Side-chain swaps in a minibinder against an NSE1 homolog

The target is the non-structural maintenance of chromosomes element 1 homolog from Diacronema lutheri.

Target sequence: MVHDMHRAMLQSLLGAGEVSEDEMLALTRQLVDIYRADLATSRYRRYTSAAVNGAMVDDCVNEINHQLEFLALKVAKAHCASDGAFHYALVNLVHDDHANKGHTFMPAQIALFAKVRDEIEQNEEGAAATGVASIDVMGAENLRLDLGQGLKMDDALYQTTIEKLIAQRWLEVGGDDESEIRLGPRSVLQAQY

Starting binder, 63 residues: MTKKEKLKEILKNAEPDPDSKEREAKRLAKHRAKKYGLTPKEFEELYEEIAKAFLYLLTPPYN

The two are predicted to dock like this:
């Protein structure tokens, strides 16, 4: 079983969805400081705020991942081309459109994301020169016309959906004139599994 | 600030939804039951094991 510090780290990742390596270092320093006395009398006594670095973060992630295997979950780490840094996210190894979204998004919103993701992924060959696949903002809006299963999305719901997907790092706005939508870091990490 | 108060601030957006944890446990158990051809009895046993693990790992450690 992992330490309560590791459980708190996992809970923070669940709430944030995705964090950069700098955010992960800051989180780890905060938690190690909070649990200082408890850690000092445990097998994790080497975890001190002054010692926090990438190796300690990765060690914590490995401890967490051993416990997550049965749940088909993983704290993933990947280099993200969009900012050139490593990012961490809790990803679901059982791939379906409701994984990680079903408790915060309505069915129409999940369907929209799936359509946008699939269109972006179909454009990957066309984006090979830039390294970042995207679709046009207007093209993304048009995808709401074919969500399937009687699902409907008016303009207000569409705007709310896109804003929420960007806020939760599933999508991001890109391109020189911000006219493109591409996969956010959370989607990039999830796609590797 | 106390240890508990500091931890609550860090975890304020990760508050557990018990119904969400049950849904995730059931979703995973259903997926595995379909993949491996589990009987209803084997499904219920697997679902209970998954739910127990979710409860432990995904419940904030405020105490």
């Amino acid at each position: 079983m992992v330490h309560d510090m590791h459980r708190a780290m996992l809970q923070s990742l669940l709430g944030a969805g995705e964090v950069s390596e700098d955010e992960m270092l800051a989180l780890t320093r905060q938690l190690v400081d909070i649990y200082r006395a408890d850690l000092a009398t445990s097998r994790y006594r080497r975890y001190t705020s002054a010692a926090v670095n990438g190796a300690m973060v990765d060690d914590c992630v490995n401890e967490i991942n051993h416990q997550l295997e049965f749940l088909a979950l993983k704290v993933a780490k990947a280099h993200c081309a969009s900012d050139g840094a490593f990012h961490y996210a809790l990803v679901n190894l059982v791939h379906d459109d409701h994984a990680n979204k079903g408790h915060t998004f309505m069915p129409a919103q999940i369907a929209l994301f799936a359509k946008v993701r699939d269109e972006i992924e179909q454009n990957e060959e066309g984006a090979a020169a830039t390294g970042v696949a995207s679709i046009d903002v207007m093209g993304a809006e048009n995808l709401r016309l074919d969500l399937g299963q009687g699902l409907k999305m008016d303009d207000a719901l569409y705007q709310t959906t896109i804003e929420k997907l960007i806020a939760q790092r599933w999508l991001e706005v890109g391109g020189d004139d911000e006219s493109e939508i591409r996969l956010g870091p959370r989607s990039v990490l999830q796609a590797q599994y | 600030m106390t240890k508990k108060e500091k931890l609550k601030e860090i975890l304020k957006n990760a508050e557990p939804d018990p119904d969400s944890k049950e849904r995730e446990a059931k979703r995973l158990a259903k997926h595995r039951a379909k993949k491996y051809g589990l009987t209803p009895k084997e499904f219920e046993e697997l679902y209970e094991e998954i739910a127990k693990a979710f409860l432990y790992l995904l419940t904030p450690p405020y105490n």

All structures and changes in binding described here are computer predictions, and none has been measured in the laboratory.

In the L58A+P60A variant of the binder, the predicted bond with the target is far weaker than in the starting design. L58, late in the binder's third helix, originally rests on target L10, and P60, in the tail, on target Q11. Alanine offers less nonpolar surface at both sites, a plausible cause, but the model finds no reliable placement for the variant.

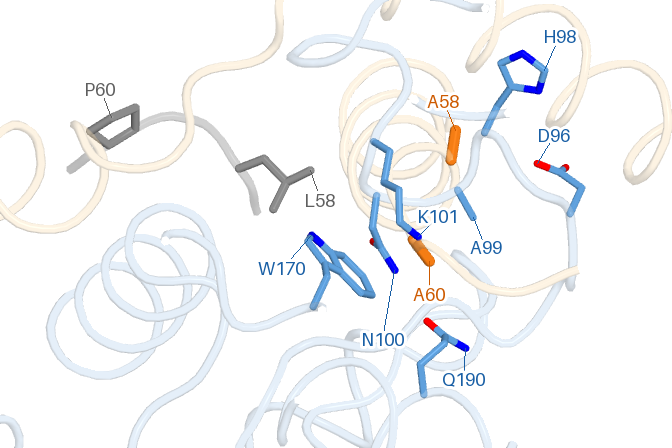
L58A+P60A laid onto the earlier pose, with old side chains gray, new ones orange and target residues, including A99, N100 and W170, blue. Each close-up shows one of several predicted models, with close polar atoms joined by dashes; the text follows the consensus of the predictions, so the two can differ.

In the presence of K6Y+A53N+F54M, predicted binding falls sharply, and the complex is uncertain. In the starting design, K6 of the first helix lies against target I34, while A53 and F54 of the third cover target F70, L71 and L73. A polar asparagine and the loss of an aromatic ring may both suit that oily patch poorly.

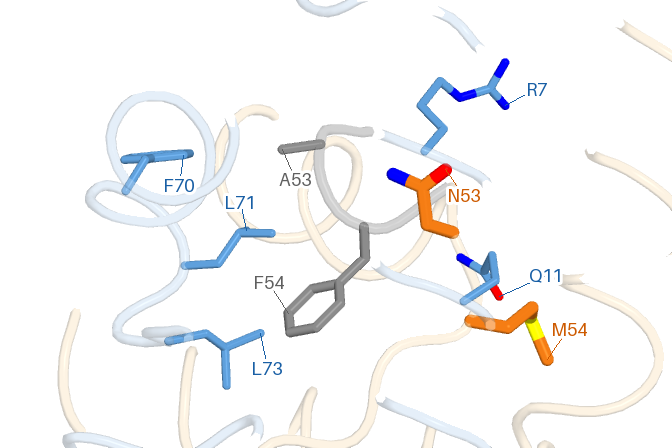
F54M and A53N laid onto the earlier pose, with target F70, L71 and L73.

With I10M+L11K, the prediction points to a large loss of affinity. Both sites are in the binder's first helix, where I10 meets target Q30 and L11 meets target A8, Q11 and S12. Lysine may be hard to accommodate against these small or uncharged residues, though no dependable structure emerges to show it.

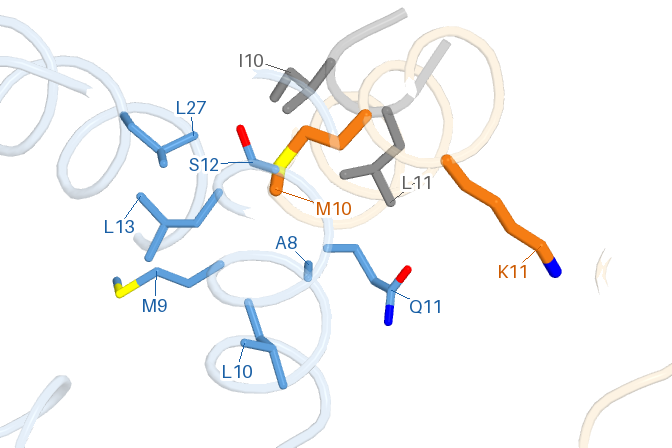
I10M and L11K laid onto the earlier pose, with target A8, Q11, S12 and L27.

Were the binder to take on R27H+A53F+T59N, the expected result would be a loss of binding. H27, in the second helix, keeps the arginine's contact with target A99. F53 reaches target Q67 as well as F70 and L71, and in the tail N59 adds a backbone hydrogen bond to target Q11. Binder L57 meanwhile trades target Q67 for L10. The ring may displace its neighbor, but these contacts do not clearly explain the loss.

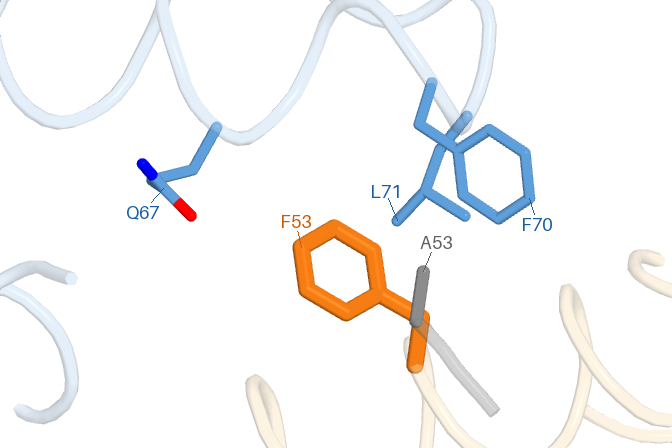
A53F with target Q67, F70 and L71.

If L7F+L57R+P61E is introduced, binding is predicted to be severely impaired, with no trustworthy pose. Binder L7 normally sits on target Y35, L57 on target Q67, and P61 on target D4, R7 and A8. The swaps add bulk at the first site and charge at the other two, where nonpolar side chains may fit better.

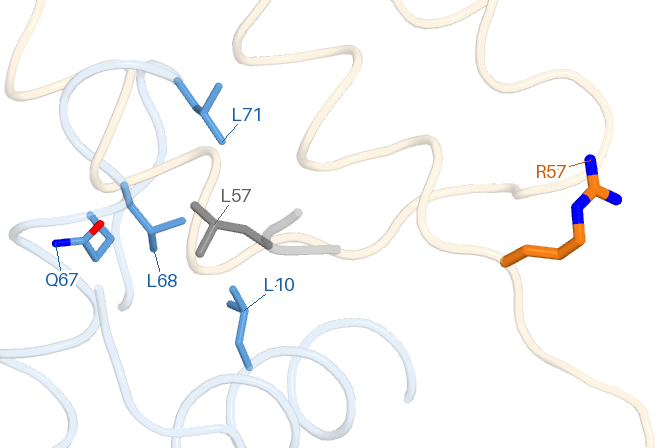
L57R laid onto the earlier pose, with target L10, Q67, L68 and L71.

The L11R+L28I+L57Y variant has a much weaker modelled bond with the target than the starting design, and no convincing placement. Besides altering binder positions 11 and 57 again, it changes L28, which reaches from the second helix to target L71 and A72. Isoleucine and tyrosine retain nonpolar surface, so shape may matter alongside the arginine's charge.

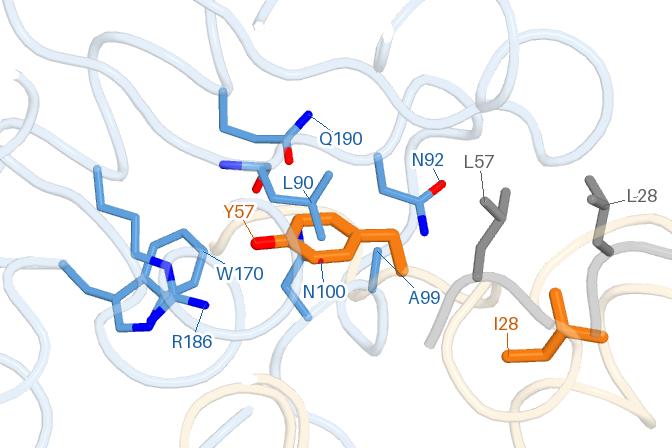
L57Y and L28I laid onto the earlier pose, with target L90, N92, A99 and W170.

With L11Q+L28Q+E49R present, binding appears greatly diminished in the model, which cannot settle on a complex. Two of the binder's contacting leucines turn polar, and E49, which lies against target F70 from the third helix, reverses its charge. Poorer cover of the target's nonpolar surface is one possible reason.

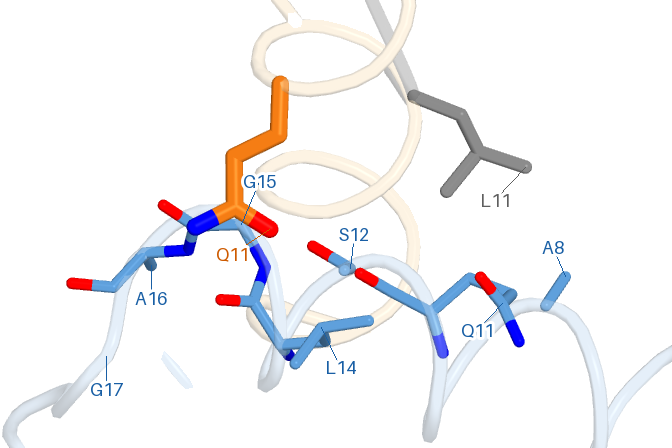
Binder L11Q laid onto the earlier pose, with target A8, Q11, S12 and G15.

A steep drop in affinity is predicted for K6R+E24D+L57N, again without a reliable pose. The first two swaps conserve charge, at a binder site touching target I34 and one that only grazes target N92. Making L57 polar is the larger chemical change and so the likelier cause, although it is not tested alone.

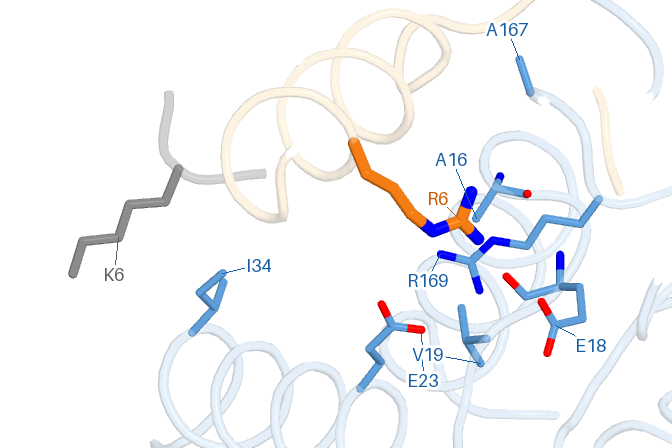
K6R laid onto the earlier pose, with target E18, E23 and I34.

Should the binder take on F54Y+L58Y, the computed result is a large loss of binding, and its position becomes uncertain. The original side chains face leucines: F54 meets target L71 and L73, and L58 meets target L10. Each tyrosine brings a hydroxyl that may find no hydrogen-bond partner there.

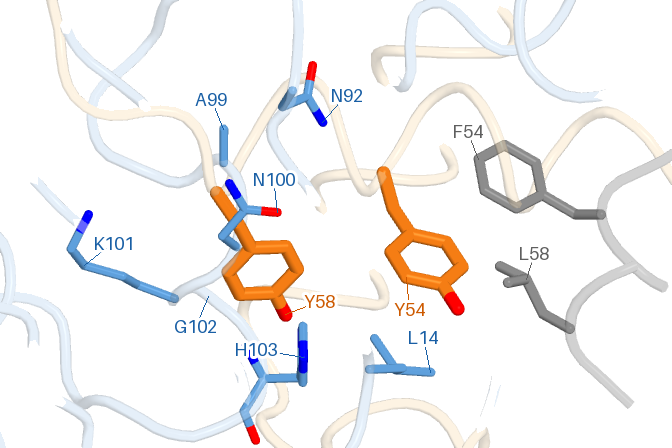
L58Y and F54Y laid onto the earlier pose, with target L14, N92, A99 and H103.

If I10T+I50F is introduced, the predicted verdict is severe impairment. Threonine shrinks the binder side chain facing target Q30, while phenylalanine enlarges the one pressed from the third helix against target F70. A gap at one site or crowding at the other could be responsible, but the pose is too uncertain to tell.

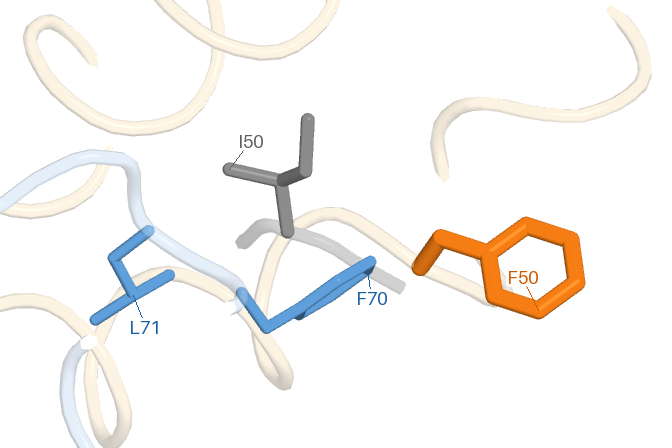
I50F laid onto the earlier pose, with target F70 and L71.

In the L28R+F54V variant, the predicted bond is far weaker, with no dependable complex, so the starting design is still the best design so far. Both original binder residues touch target L71. Putting a charge on one side of that leucine and a much smaller side chain on the other probably undoes its burial.

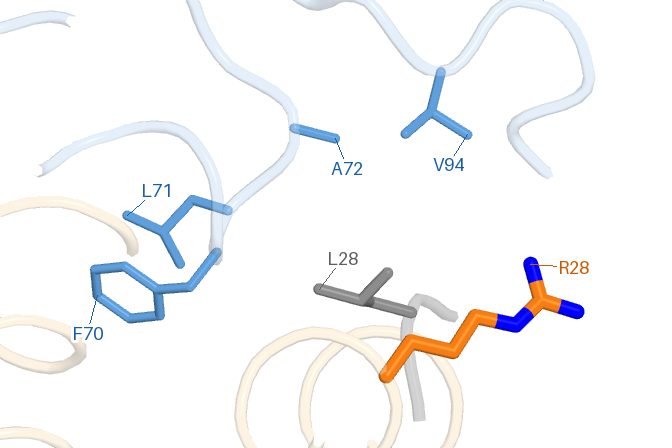
L28R with target F70, L71, A72 and V94.

In the presence of S20E+L58F, predicted binding is enhanced. E20, in the binder's second helix, lies against target H103 as the serine does. Where L58 packs only against target L10, F58 also reaches L14, L73 and L90, and neighboring binder L57 gains contact with target L10. The ring seems to fill a leucine-lined pocket, without the hydroxyl of the earlier tyrosine, though the glutamate may also contribute. Both swaps are carried forward.

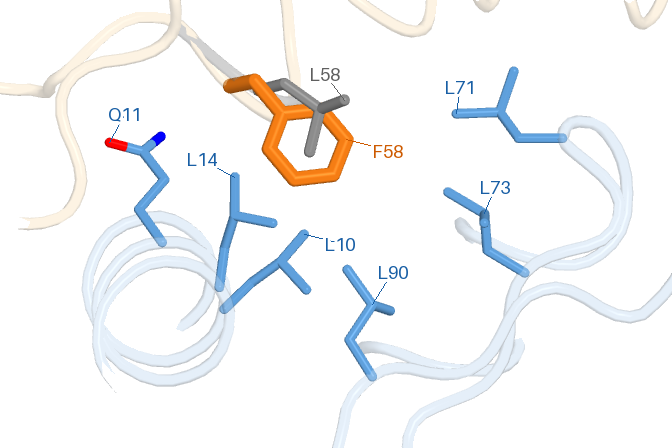
L58F with target L10, Q11, L14, L71, L73 and L90.

For L11Y+N13G+P61V, the model signals a gain in affinity over the best design so far. Binder L11 lies on target Q11 and S12, whereas Y11 rests on A8 and hydrogen-bonds to Q11. V61 keeps target D4, exchanges A8 for R7, and bonds to Q11 through the backbone, which valine equips with an amide hydrogen that proline lacks. G13, in a loop, gives up a faint touch on target G15.

Elsewhere, binder A14, P16 and N63 gain contacts with target G15, Q11 and Y35 respectively, while binder L7 and L28 lose target I34 and A72. Better engagement of target Q11 may explain the gain. All three swaps are kept.

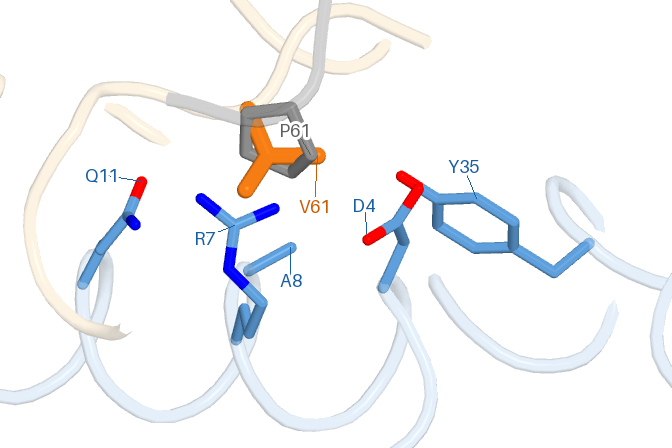
P61V with target D4, R7, A8, Q11 and Y35.

Were the binder to add K6E+I50L, the expected result would be essentially no change in binding. E6 still lies on target I34, suggesting that this contact depends on the side chain's carbon stem more than its charge. L50 keeps target F70 and adds L71, but binder Y11 loses target A8 and N63 loses its bond to target Y35, among other shifts. The swaps are not kept.

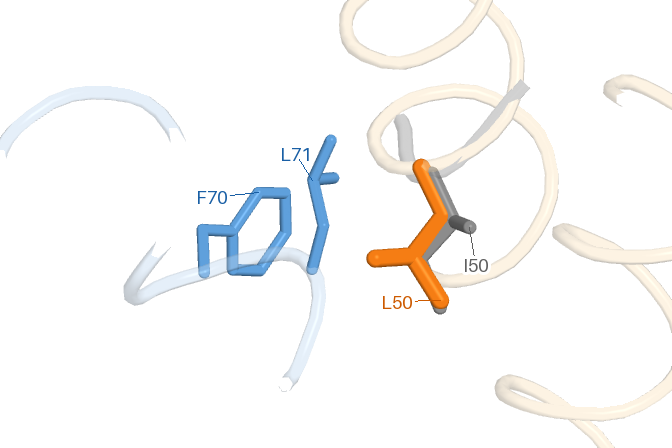
I50L with target F70 and L71.

If I10P+Y11L+R23E is introduced, predicted binding falls far below the best design so far. Binder P10 keeps target Q30 but loses L31. The restored leucine loses tyrosine's hydrogen bond to target Q11 and only brushes A8 and S12, while position 23 makes no steady contact with either side chain. Binder K3 and L7 also let go of target Y35, as might happen if proline distorts the first helix.

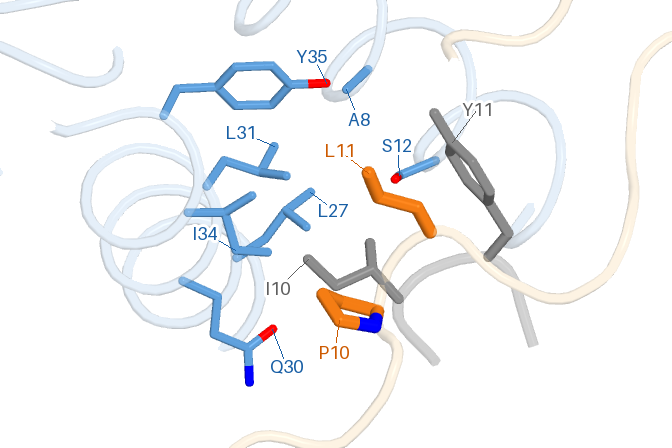
Y11L and I10P with target A8, S12, Q30, L31, I34 and Y35.

In the I10P+P16I variant, the modelled bond is weaker than in the best design so far. Binder I16, in the loop after the first helix, retains proline's contacts with target Q11 and L14, but P10 loses both Q30 and L31. A new salt bridge from binder R27 to target D96 does not make up the deficit. The proline at position 10 is again the likely cause, and the milder loss here may reflect keeping Y11.

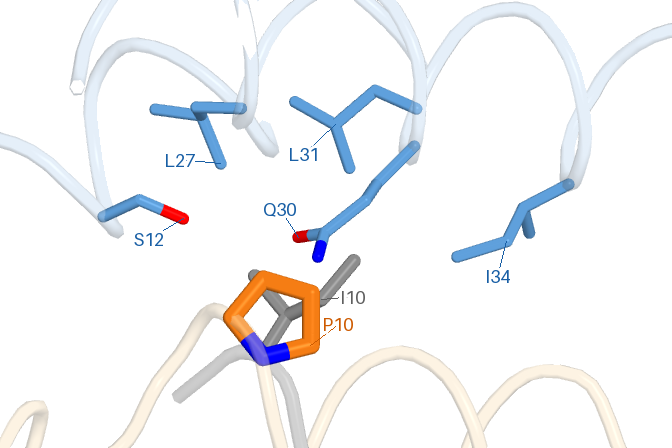
I10P with target L27, Q30, L31 and I34.

With L7A+I50L+L57E present, computed binding is greatly diminished and no reliable pose remains. Since I50L is tolerated in an earlier design, suspicion falls on the other two. Alanine strips most of the binder side chain resting on target Y35, and glutamate places a charge where L57 packs against target L10 and Q67.

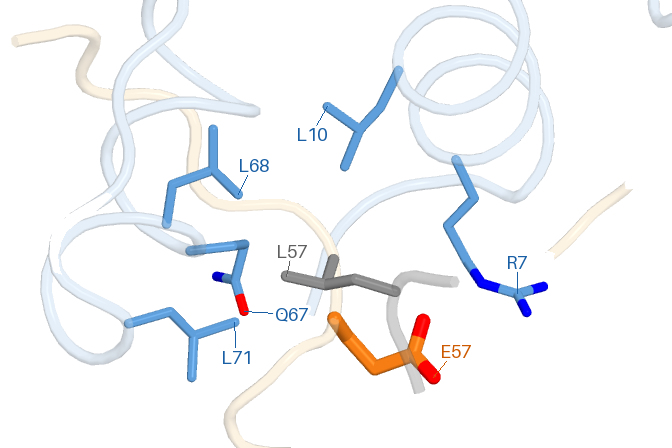
L57E laid onto the earlier pose, with target L10, Q67, L68 and L71.

For K3R+K6E, the prediction is little or no effect on affinity. R3, at the start of the binder's first helix, preserves lysine's salt bridge to target D38 and its packing on I34 and Y35, and adds a hydrogen bond to the I34 backbone. E6 stays on target I34, while binder I10 loses target Q30. The main interactions survive, which fits the even outcome, and the swaps are not kept.

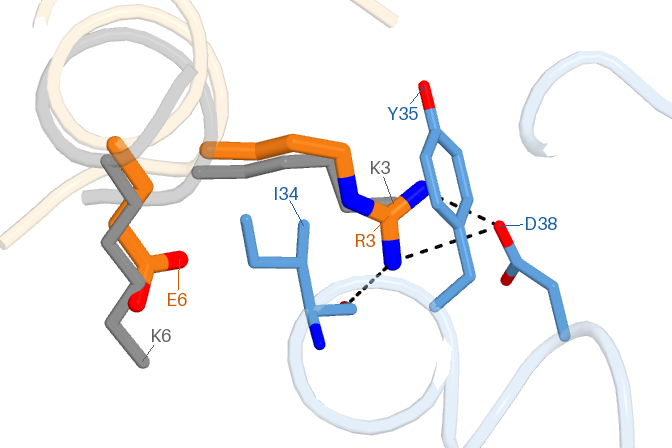
K3R and K6E with target I34, Y35 and D38.

The best design overall carries L11Y+N13G+S20E+L58F+P61V. It has a confidently modelled interface and is predicted to bind far better than the starting design.

Final binder: MTKKEKLKEIYKGAEPDPDEKEREAKRLAKHRAKKYGLTPKEFEELYEEIAKAFLYLFTPVYN

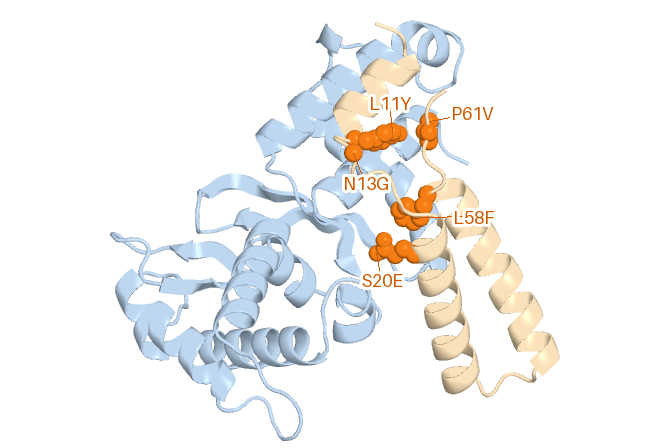
The whole final complex, with the target pale blue, the binder pale orange and the side chains that differ from the start as orange spheres.

The predictions favor a binder that covers this target's exposed leucines and F70 with well-fitted nonpolar side chains. Binder F58 sits among target L10, L14, L73 and L90, with L57 alongside. Binder L28, A53 and F54 cover target L71, and isoleucine or leucine at position 50 meets F70. Every design replacing L28, A53, F54 or L57 fares worse, as do those with alanine or tyrosine at 58 or phenylalanine at 50. These swaps all come in combinations, so the case against each is indirect.

Target Q11 is the center of the polar contacts, bonding with binder Y11 and through backbone hydrogen bonds with L57, T59 and V61. The predictions favor tyrosine at 11 over lysine, arginine or glutamine, and valine at 61 over glutamate. At the edges, binder E20 hydrogen-bonds to target H103 and R32 to the backbone of target F70. Along the first helix, the predictions favor lysine or arginine at 3 to pair with target D38, leucine at 7 against Y35 and isoleucine at 10 against Q30 and L31, while position 6 accepts lysine or glutamate. They disfavor proline within that helix, and charges or hydroxyls aimed into the target's leucine-rich surface.